# Reading a nanobody interface on a bacterial WYL domain

Let's begin with the two partners. The target is a WYL domain-containing protein from bacteria, and the stretch shown may be just one domain of it. WYL domains are best known from bacterial transcription regulators.

Target sequence: MNYQILDTIKQAARSRQVLRIIYIEKDGTSEGWRYVEPYSFSKDEGEQGLFAWDRAKNGIRRFFIDRISQAEISSETYTPRYQIEIL

The binder is a nanobody, a single antibody domain that reaches its target mainly through three loops, CDR1, CDR2 and CDR3.

Starting binder sequence: QVQLVESGGGLVQAGGSLRLSCAASGSISGVLGMGWYRQAPGKQRELVATIVLRRSLVYADSVKGRFTISRDNAKNTVYLQMNSLKPEDTAVYYCRHQGQVDDEYNDYWGQGTQVTVSS

Computed backbone of the complex, before any changes:
């Protein structure tokens, strides 16, 4: 668990700021920087995930936090589409 | 694979009520959202109501206060209670199930059920 990335996600959600992430898929590939609106955490299957709206995909996706190699708060804010459950 | 079976559509007079059901079968895991969309002739498919993640409910403005979405997790079924129906609600109603297992996103749609509201 990268706690610096986790803290960055929490800060973005608390401030309603768009987060940009580099996510490494299970096959080792990446789509580059993805801009996401964080909403909640998953506890499924012994691996913690982030539920966030992926702006390029126009939908909620689950990102396993251990596969997020970089996370940065962007200068953009978002109006929540759903209840934010990250505290 | 997930299969979605919709029921409860039909013809109803304005002011009436209908209840739509959508039962999901097959292996259900990683649920991101379940809900209802509709498409009227000549229009794009639009959101009606959805349950996102654990308990976030989202309604189109045009149906707030008239429609209620709910689910029965034991039956893997989502419901749409439609009250005070208007002719503008006439459309094919589609059930949608959004799931994700690992990095694989799956987006399933039902075949649709016709709702016709006569004046």

Residues are numbered sequentially along each chain as shown, not by an antibody scheme. Every structure here is a model and every verdict on binding is a prediction drawn from a modelled interface; nothing has been measured.

So how does the starting design sit? In CDR1, the binder's Leu32 rests on the target's Phe51 and Ile60. In CDR2, Leu53 meets the same pair, while Val52, Ser56 and Val58 gather around the target's Tyr82. Arg54 forms a salt bridge with the target's Glu85 and hydrogen-bonds to the backbone of Phe41.

CDR3 works in more polar surroundings. Gln100 lies along the target's Arg61 and Arg62, and Tyr105 also rests on Arg61. Asp102 and Asp103 both form salt bridges with the target's Arg67. This design is our first baseline. Each candidate changes the current baseline, and the question is always the same: what happens to the predicted binding?

## 1. Ser56Ile

The first candidate changes one CDR2 residue. In the baseline, the small, polar Ser56 sits against the target's Tyr82. Isoleucine is larger and has no polar group.

Carrying Ser56Ile, the binder is predicted to bind worse than the baseline. The model gives no reliable placement for Ile56, so there are no new contacts to read. A cautious inference is that this spot beside Tyr82 has little room for a larger side chain. The baseline stays.

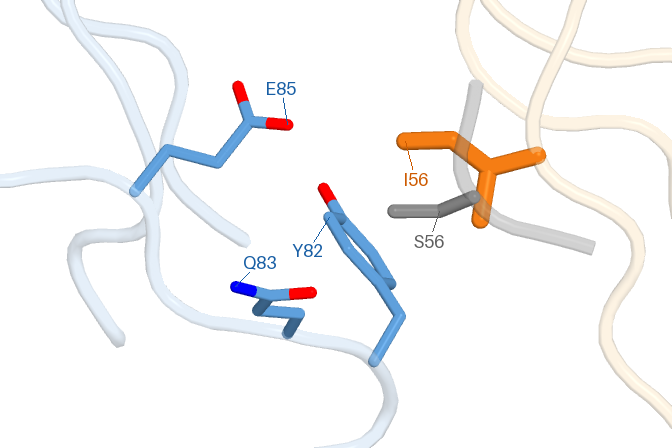
Close-up of Ser56Ile, with the old side chain in gray, the new one in orange and the target's Tyr82, Gln83 and Glu85 in blue. Throughout, dashed lines are the polar contacts of just the one model drawn; some don't hold up in repeat predictions, and the text doesn't count them.

## 2. Ser56Thr + Asp102Asn

Here two loops change together. Ser56 touches the target's Tyr82, and Asp102, in CDR3, holds a salt bridge with the target's Arg67. Threonine adds a little bulk; asparagine is close to aspartate in size but carries no charge.

Ser56Thr + Asp102Asn, applied to this binder, is predicted to yield a far looser binder of the target. Neither new side chain is placed with confidence. Losing the negative charge opposite Arg67 may contribute, but the pair cannot be split. The baseline is unchanged.

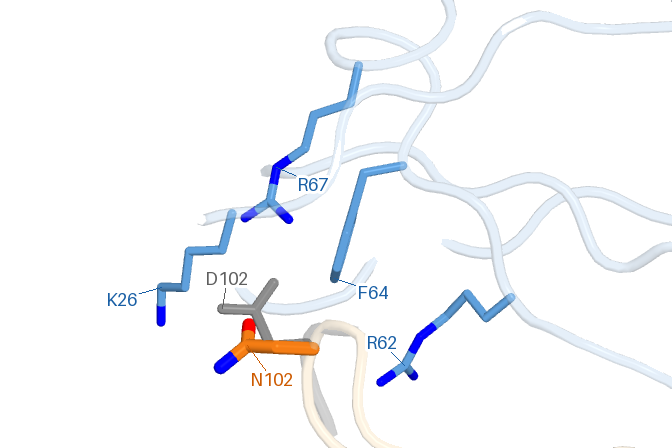
Close-up of Asp102Asn, with the target's Lys26, Arg62, Phe64 and Arg67.

## 3. Val52Arg + Arg54Lys

Now two CDR2 neighbors. Val52 makes a nonpolar contact with the target's Tyr82. Arg54 pairs with the target's Glu85 and hydrogen-bonds to the backbone of Phe41. One change brings in a positive charge, and the other keeps one on a different side chain.

It is Val52Arg + Arg54Lys that is being evaluated, and the resulting binder is predicted to be much looser than the baseline. The new contacts cannot be read reliably. Arg52 puts a long, charged group where a compact nonpolar one sat, a plausible cost, though the share due to Lys54 is unknown. The baseline holds.

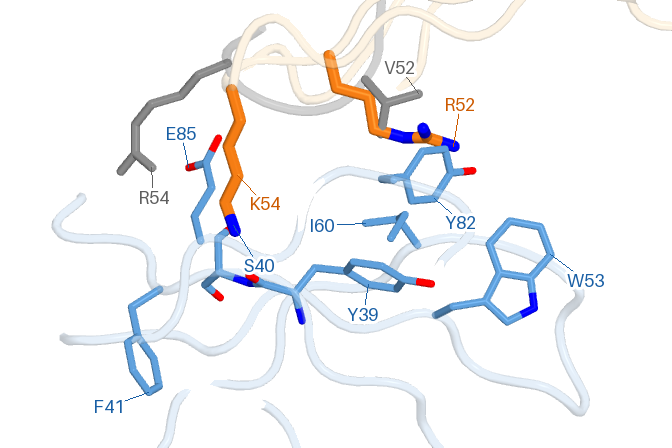
Close-up of Val52Arg + Arg54Lys laid onto the earlier design's pose, with the target's Tyr39, Ser40, Phe41, Trp53, Ile60, Tyr82 and Glu85.

## 4. Ser56Pro

Back to Ser56 and its contact with the target's Tyr82. This candidate carries proline, which is nonpolar and makes the backbone more rigid.

Once Ser56Pro is introduced, the interaction between this binder and the target is predicted to weaken severely. Pro56 has no dependable placement in the model. Like isoleucine, it is bulkier than serine and lacks the hydroxyl, and either difference could matter here. The baseline remains as it was.

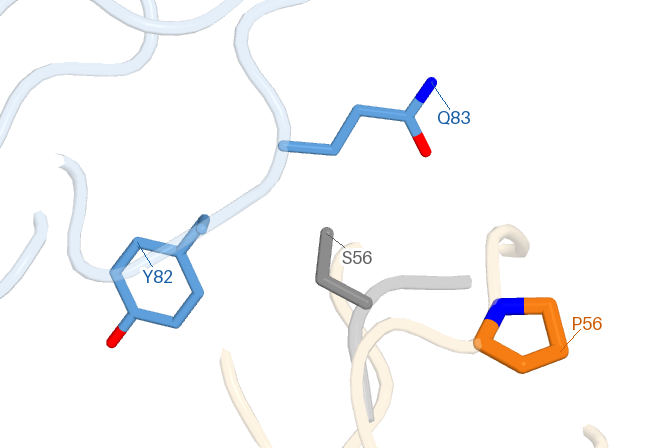
Close-up of Ser56Pro, with the target's Tyr82 and Gln83.

## 5. Val52Asp

Val52 again, this time alone. The baseline valine offers a small nonpolar surface to the ring of the target's Tyr82. Aspartate is also fairly small, but it is negatively charged.

Carrying Val52Asp, the binder is predicted to bind far worse than the baseline. No trustworthy contacts are seen for Asp52. The likely reason is polarity: a charged group is a poor replacement for a nonpolar one against an aromatic ring. The baseline stands.

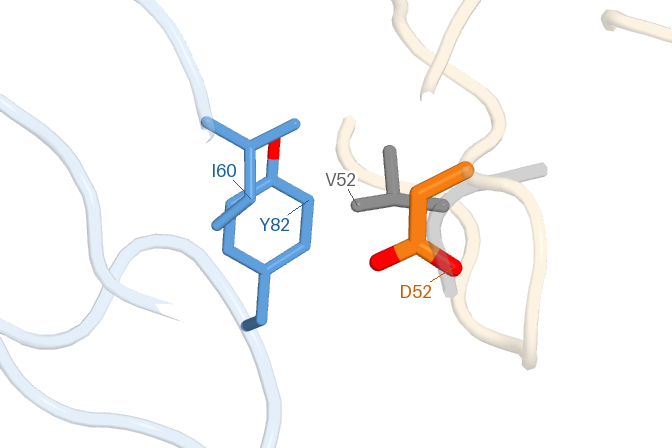
Close-up of Val52Asp, with the target's Ile60 and Tyr82.

## 6. Leu32Ala

Over to CDR1. Leu32 covers the target's Phe51 and Ile60, both nonpolar. Alanine keeps the nonpolar character but gives up most of the side chain.

Leu32Ala, applied to this binder, is predicted to yield a looser binder of the target. The model is unsure where Ala32 ends up. The simplest inference is lost hydrophobic surface, since alanine is too short to cover what leucine covers. The baseline keeps Leu32.

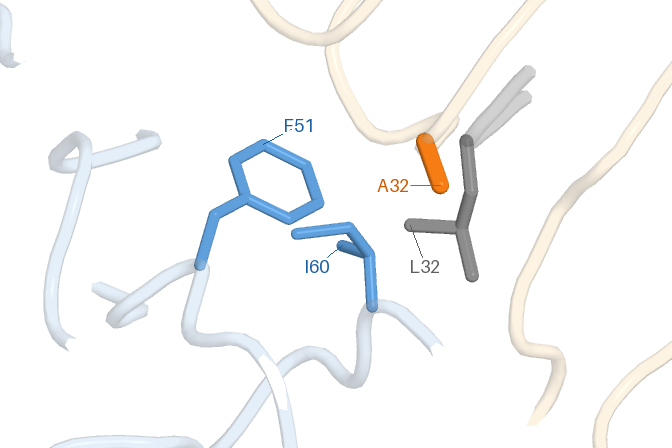
Close-up of Leu32Ala, with the target's Phe51 and Ile60.

## 7. Val52Phe

What if position 52 stays nonpolar but grows? Val52 touches the target's Tyr82, and phenylalanine offers that tyrosine a second aromatic ring.

It is Val52Phe that is being evaluated, and the resulting binder is predicted to be looser than the baseline. Phe52 has no settled position in the model. Since the nonpolar character is kept, size is the likelier problem. The baseline does not move.

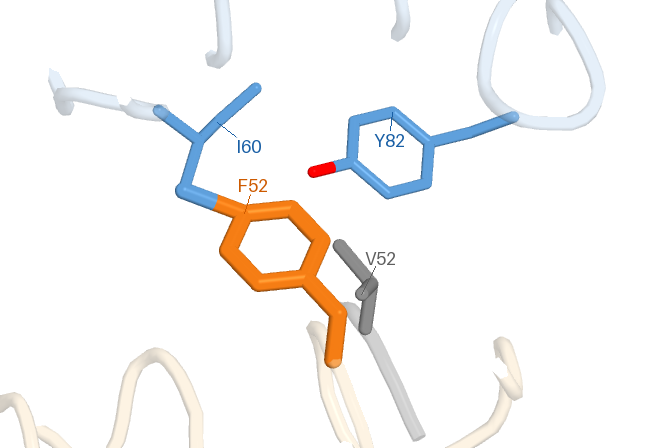
Close-up of Val52Phe, with the target's Ile60 and Tyr82.

## 8. Asp103Pro

Next comes the busiest residue in CDR3. Asp103 hydrogen-bonds to the target's Tyr23 and to the backbone of Lys26, and forms a salt bridge with Arg67. It also sits close to Glu25, another negative charge, which should count against it. Proline has neither the charge nor a polar side chain.

Once Asp103Pro is introduced, the interaction is predicted to weaken greatly. Pro103 is not confidently placed. Losing the carboxylate that serves Arg67 and its neighbors is a reasonable explanation. The baseline keeps Asp103.

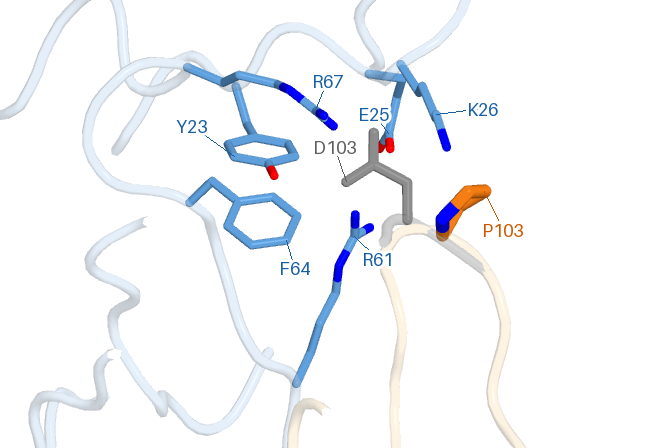
Close-up of Asp103Pro, with the target's Tyr23, Glu25, Lys26, Arg61, Phe64 and Arg67.

## 9. Ser56Thr + Tyr105Ala

This candidate joins CDR2 and CDR3. Ser56 touches the target's Tyr82, and Tyr105 lays its aromatic side chain on the target's Arg61. Threonine is slightly larger than serine; alanine removes the ring.

Carrying Ser56Thr + Tyr105Ala, the binder is predicted to bind far worse than the baseline. Neither replacement settles into a reliable position. Losing the tyrosine's broad surface over Arg61 probably hurts, but threonine changes too, so the blame stays shared. The baseline is the same.

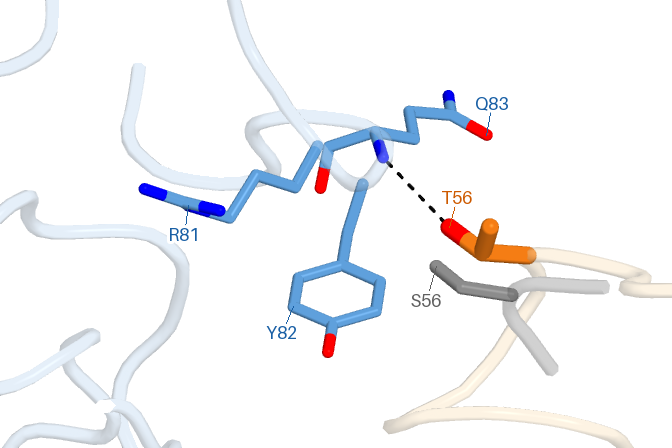
Close-up of Ser56Thr, with the target's Arg81, Tyr82 and Gln83.

## 10. Val101Lys

Val101 sits in the middle of CDR3 and only grazes the target's Arg62. Lysine replaces this nonpolar side chain with a long, positively charged one.

Val101Lys, applied to this binder, is predicted to yield a tighter binder of the target. Lys101 now lightly meets the target's Glu45. The backbone of Asp102 gains hydrogen bonds to Glu45 and Arg62, though its own negative charge comes near Glu45. There are losses too: Asp102 gives up its salt bridge with Arg67, and Arg54 its hydrogen bond to the backbone of Phe41. Opposite charges on Lys101 and Glu45 may help, though the contact is slight. Val101Lys is carried forward, and this binder is the new baseline.

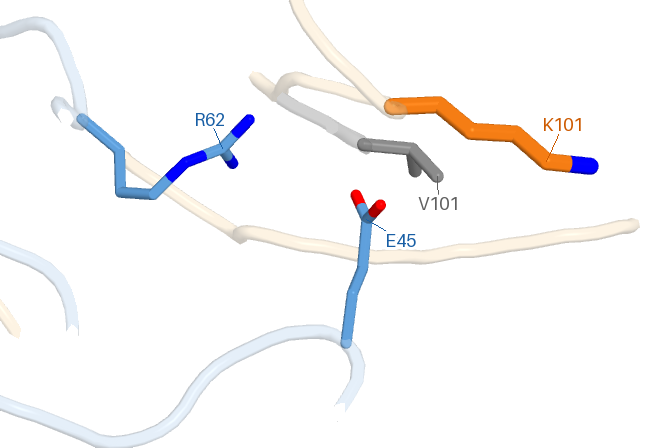
Close-up of Val101Lys, with the target's Glu45 and Arg62.

## 11. Arg54Leu + Asp103Asn

On the Lys101 baseline, Arg54 hydrogen-bonds to the target's Ser42. Asp103 still engages Tyr23, the backbone of Lys26, and Arg67. Both changes remove a charge: leucine is nonpolar, and asparagine is polar but neutral.

It is Arg54Leu + Asp103Asn that is being evaluated, and the resulting binder is predicted to be far looser than the baseline. The model commits to no contacts for either newcomer. A neutral residue 103 cannot keep the salt bridge with Arg67, which may be part of the cost. The baseline stays.

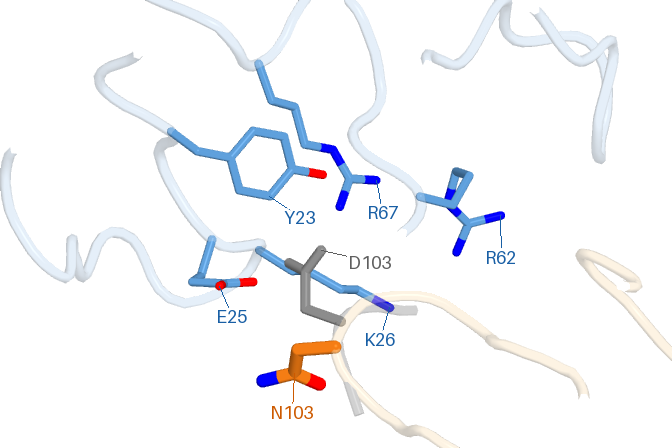
Close-up of Asp103Asn, with the target's Tyr23, Glu25, Lys26, Arg62 and Arg67.

## 12. Gly99Thr

Gly99 is in CDR3 but has no lasting contact with the target. Threonine gives it a small polar side chain and usually makes the backbone less flexible.

Once Gly99Thr is introduced, the interaction is predicted to persist essentially unaltered. Thr99 also makes no lasting contact, which fits a neutral result. Asp103 no longer lies against the target's Tyr23, but that loss brings no clear predicted penalty. The change is not carried forward, and the baseline keeps Gly99.

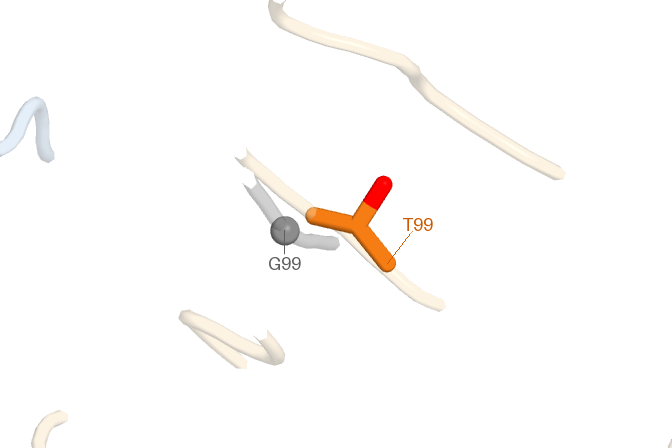
Close-up of Gly99Thr, with no target residue close enough to be drawn.

## 13. Leu32Ala + Asp102Glu

In the current baseline, Leu32 covers the target's Phe51, Ile60 and Arg61. Asp102 forms a salt bridge with Lys26, while its backbone hydrogen-bonds to Glu45 and Arg62. Alanine shortens the first side chain; glutamate lengthens the second and keeps its charge.

Carrying Leu32Ala + Asp102Glu, the binder is predicted to bind far worse than the baseline. Ala32 only brushes Phe51 and Ile60, and Glu102 makes glancing contact with Tyr23, Arg61 and Arg62. The whole binder also settles differently, losing the salt bridge between its Arg55 and the target's Glu85. Less nonpolar cover at position 32 is a likely factor, but the pair hides Glu102's share. The baseline stands.

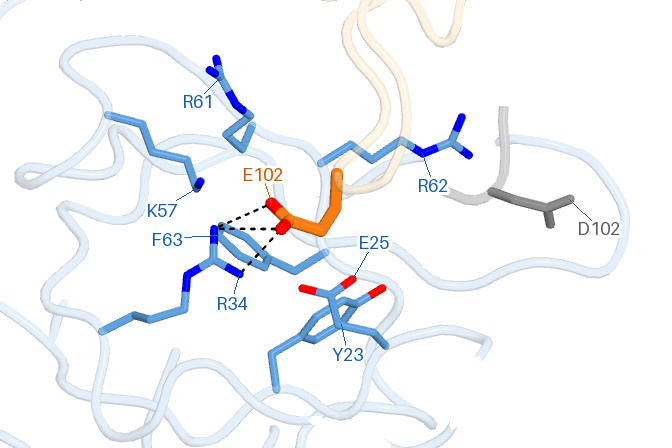
Close-up of Asp102Glu, the old binder laid onto the new pose, with the target's Tyr23, Glu25, Arg34, Lys57, Arg61, Arg62 and Phe63.

## 14. Ser56Ile, on the Lys101 baseline

This change returns in a new background. Ser56 still touches the target's Tyr82, and isoleucine again brings nonpolar bulk.

Ser56Ile, applied to this binder, is predicted to yield a far looser binder of the target. This time the side chain can be seen: Ile56 lies against the target's Glu85 instead of Tyr82. Nearby, Leu53 loses its contacts with Tyr39 and Ile60. A greasy side chain beside a charged one is a poor match, which may explain part of the drop. The baseline keeps Ser56.

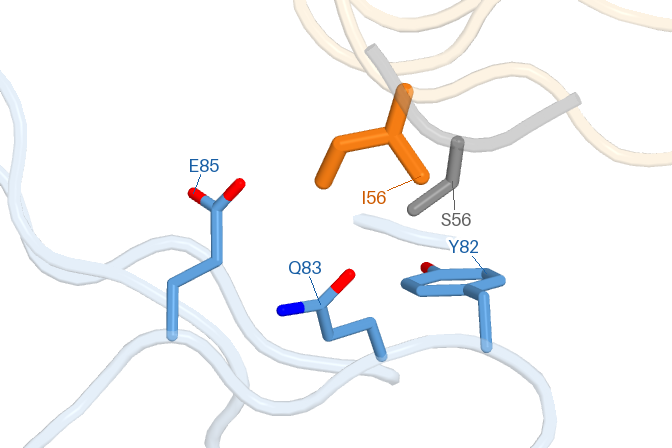
Close-up of Ser56Ile, with the target's Tyr82, Gln83 and Glu85.

## 15. Asp102Gln + Asp103His

Both CDR3 aspartates change here. Asp102 pairs with the target's Lys26, and Asp103 with Arg67, alongside its hydrogen bonds to Tyr23 and the backbone of Lys26. Glutamine is neutral, and histidine is neutral or positive.

It is Asp102Gln + Asp103His that is being evaluated, and the resulting binder is predicted to be much looser than the baseline. Neither side chain finds a dependable position. Removing two negative charges from a region rich in lysine and arginine is a plausible cause. The baseline remains.

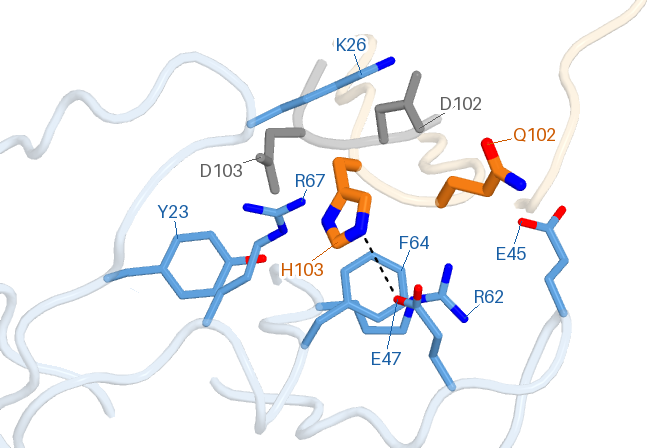
Close-up of Asp102Gln + Asp103His, with the target's Tyr23, Lys26, Glu45, Glu47, Arg62, Phe64 and Arg67.

## 16. Val52Trp + Val58Met

Two CDR2 valines, both touching the target's Tyr82, become larger nonpolar residues.

Once Val52Trp + Val58Met is introduced, the interaction is predicted to weaken sharply. Yet the new side chains do find partners: Trp52 reaches Tyr39, Ile60 and Tyr82, and Met58 reaches Arg81 and Tyr82. Asp102 even regains a salt bridge with Arg67. Against that, Leu53 loses Tyr39 and Ile60, and Asp103 loses its contact with the side of Tyr23. Crowding is possible, but these contacts don't fully explain so large a drop. The baseline keeps both valines.

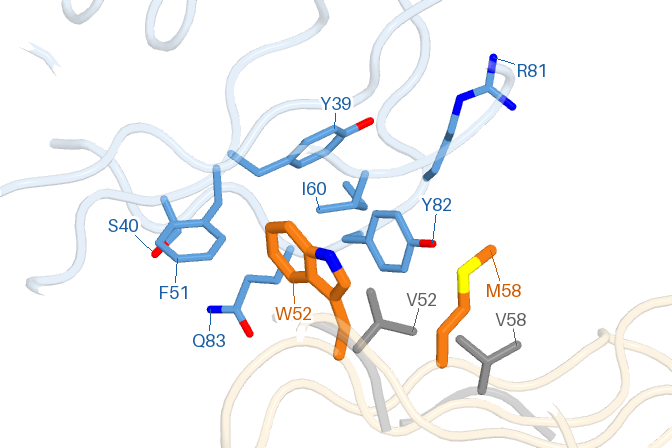
Close-up of Val52Trp + Val58Met, with the target's Tyr39, Ser40, Phe51, Ile60, Arg81, Tyr82 and Gln83.

## 17. Leu32Gln + Asp103Glu

Leu32 rests on the target's Phe51, Ile60 and Arg61; Asp103 serves Tyr23, Lys26 and Arg67. Glutamine keeps much of leucine's size but is polar. Glutamate keeps aspartate's charge on a longer side chain.

Carrying Leu32Gln + Asp103Glu, the binder is predicted to bind far worse than the baseline. Neither new residue is placed reliably. A polar group facing Phe51 and Ile60 is a likely weakness, and the extra length at 103 may be another, but the two remain entangled. The baseline holds.

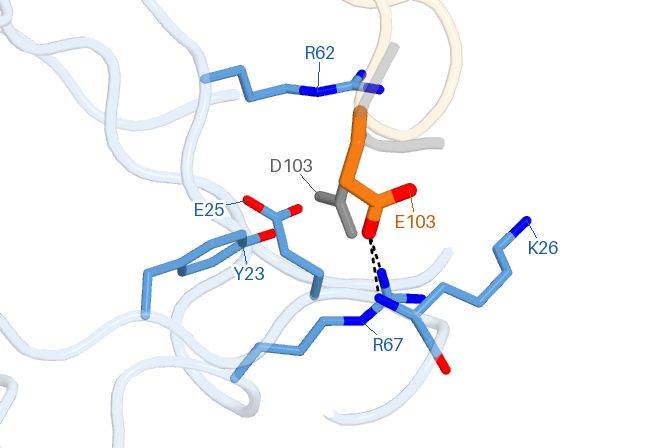
Close-up of Asp103Glu, with the target's Tyr23, Glu25, Lys26, Arg62 and Arg67.

## 18. Asp102Ser + Asp103Tyr

The two aspartates change together again. Their salt bridges, from Asp102 to the target's Lys26 and from Asp103 to Arg67, are at stake. Serine is small and neutral; tyrosine is large, aromatic and neutral.

Asp102Ser + Asp103Tyr, applied to this binder, is predicted to yield a far looser binder of the target. The model shows no dependable contacts for either. Lost negative charge is again the plainest inference. The baseline is unchanged.

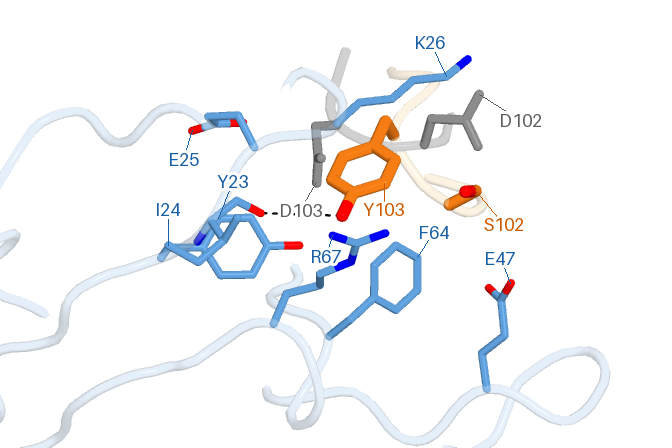
Close-up of Asp102Ser + Asp103Tyr, with the target's Tyr23, Ile24, Glu25, Lys26, Glu47, Phe64 and Arg67.

## 19. Gly99Thr + Glu104Thr

Gly99Thr returns, now joined by a change at Glu104. In the baseline, neither Gly99 nor Glu104 keeps a lasting contact with the target. The second threonine removes a negative charge and shortens the side chain.

It is Gly99Thr + Glu104Thr that is being evaluated, and the resulting binder is predicted to be far tighter than the baseline. Thr99 still makes no lasting contact, and Thr104 just grazes the target's Lys26. The larger difference is that the binder settles into a new position. Its framework Tyr37 now meets Asn58 and hydrogen-bonds to that residue's backbone, and Leu47 reaches Trp53. In exchange, Leu32 leaves Phe51 and Ile60, and Leu53 leaves Tyr39.

Gly99Thr alone was predicted neutral on this same baseline, so the gain seems to need Glu104Thr, alone or in partnership. The direct contacts don't explain why the binder moves. Both changes are carried forward.

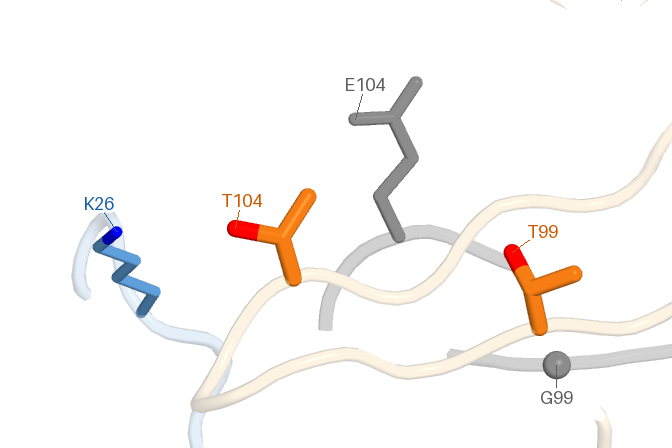
Close-up of Gly99Thr + Glu104Thr, with the target's Lys26.

## The final design

The best design overall carries Val101Lys + Gly99Thr + Glu104Thr, and is predicted to bind far more tightly than the starting design.

Final binder sequence: QVQLVESGGGLVQAGGSLRLSCAASGSISGVLGMGWYRQAPGKQRELVATIVLRRSLVYADSVKGRFTISRDNAKNTVYLQMNSLKPEDTAVYYCRHQTQKDDTYNDYWGQGTQVTVSS

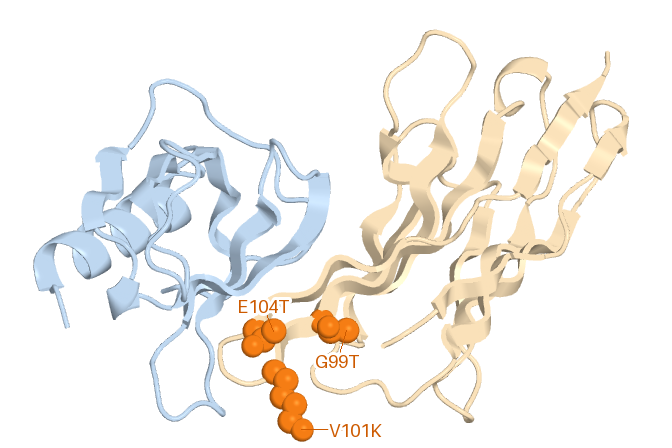
The whole final complex, with the target in pale blue, the binder in pale orange and the side chains that differ from the start as orange spheres.

## What this target wants from a binder

The predictions favor a binder that matches two kinds of surface. Around the target's Phe51, Trp53, Ile60 and Tyr82, they favor compact nonpolar side chains. Valine at 52 is preferred to every replacement tried, whether charged or bulky, although arginine and tryptophan came with partners. Val58 was changed only alongside Val52, so its own role is open. Leucine at 32 also looks worth keeping: alanine alone is predicted to weaken binding, even though the final model shows Leu32 resting on Arg61 instead. At 56, small serine is favored over isoleucine and proline; threonine was tried only in pairs.

Around Lys26 and Arg67, the predictions favor aspartate at 103, which keeps its salt bridge with Arg67 in the final model. Proline there is predicted to be costly by itself, and the paired changes point the same way. Asp102 is less certain, because it never changed alone; in the final model its backbone hydrogen-bonds to Arg62. Arg54 and Tyr105 are worth keeping too, with the same reservation.

Elsewhere the final model leans on residues that were never varied. Arg96 hydrogen-bonds to the backbone of Lys57 and Asn58, Gln98 to that of Ile60, and Gln100 to that of Arg62, while Arg55 pairs with Glu85. Polar side chains suit these exposed backbone edges, and leaving them alone is the cautious course.

The predictions advise against charge or excess bulk near Tyr82, and against giving up the acid at 103. They also suggest looking beyond direct contacts: lysine at 101 and threonine at 104 touch the target lightly at most, yet they accompany the predicted gains.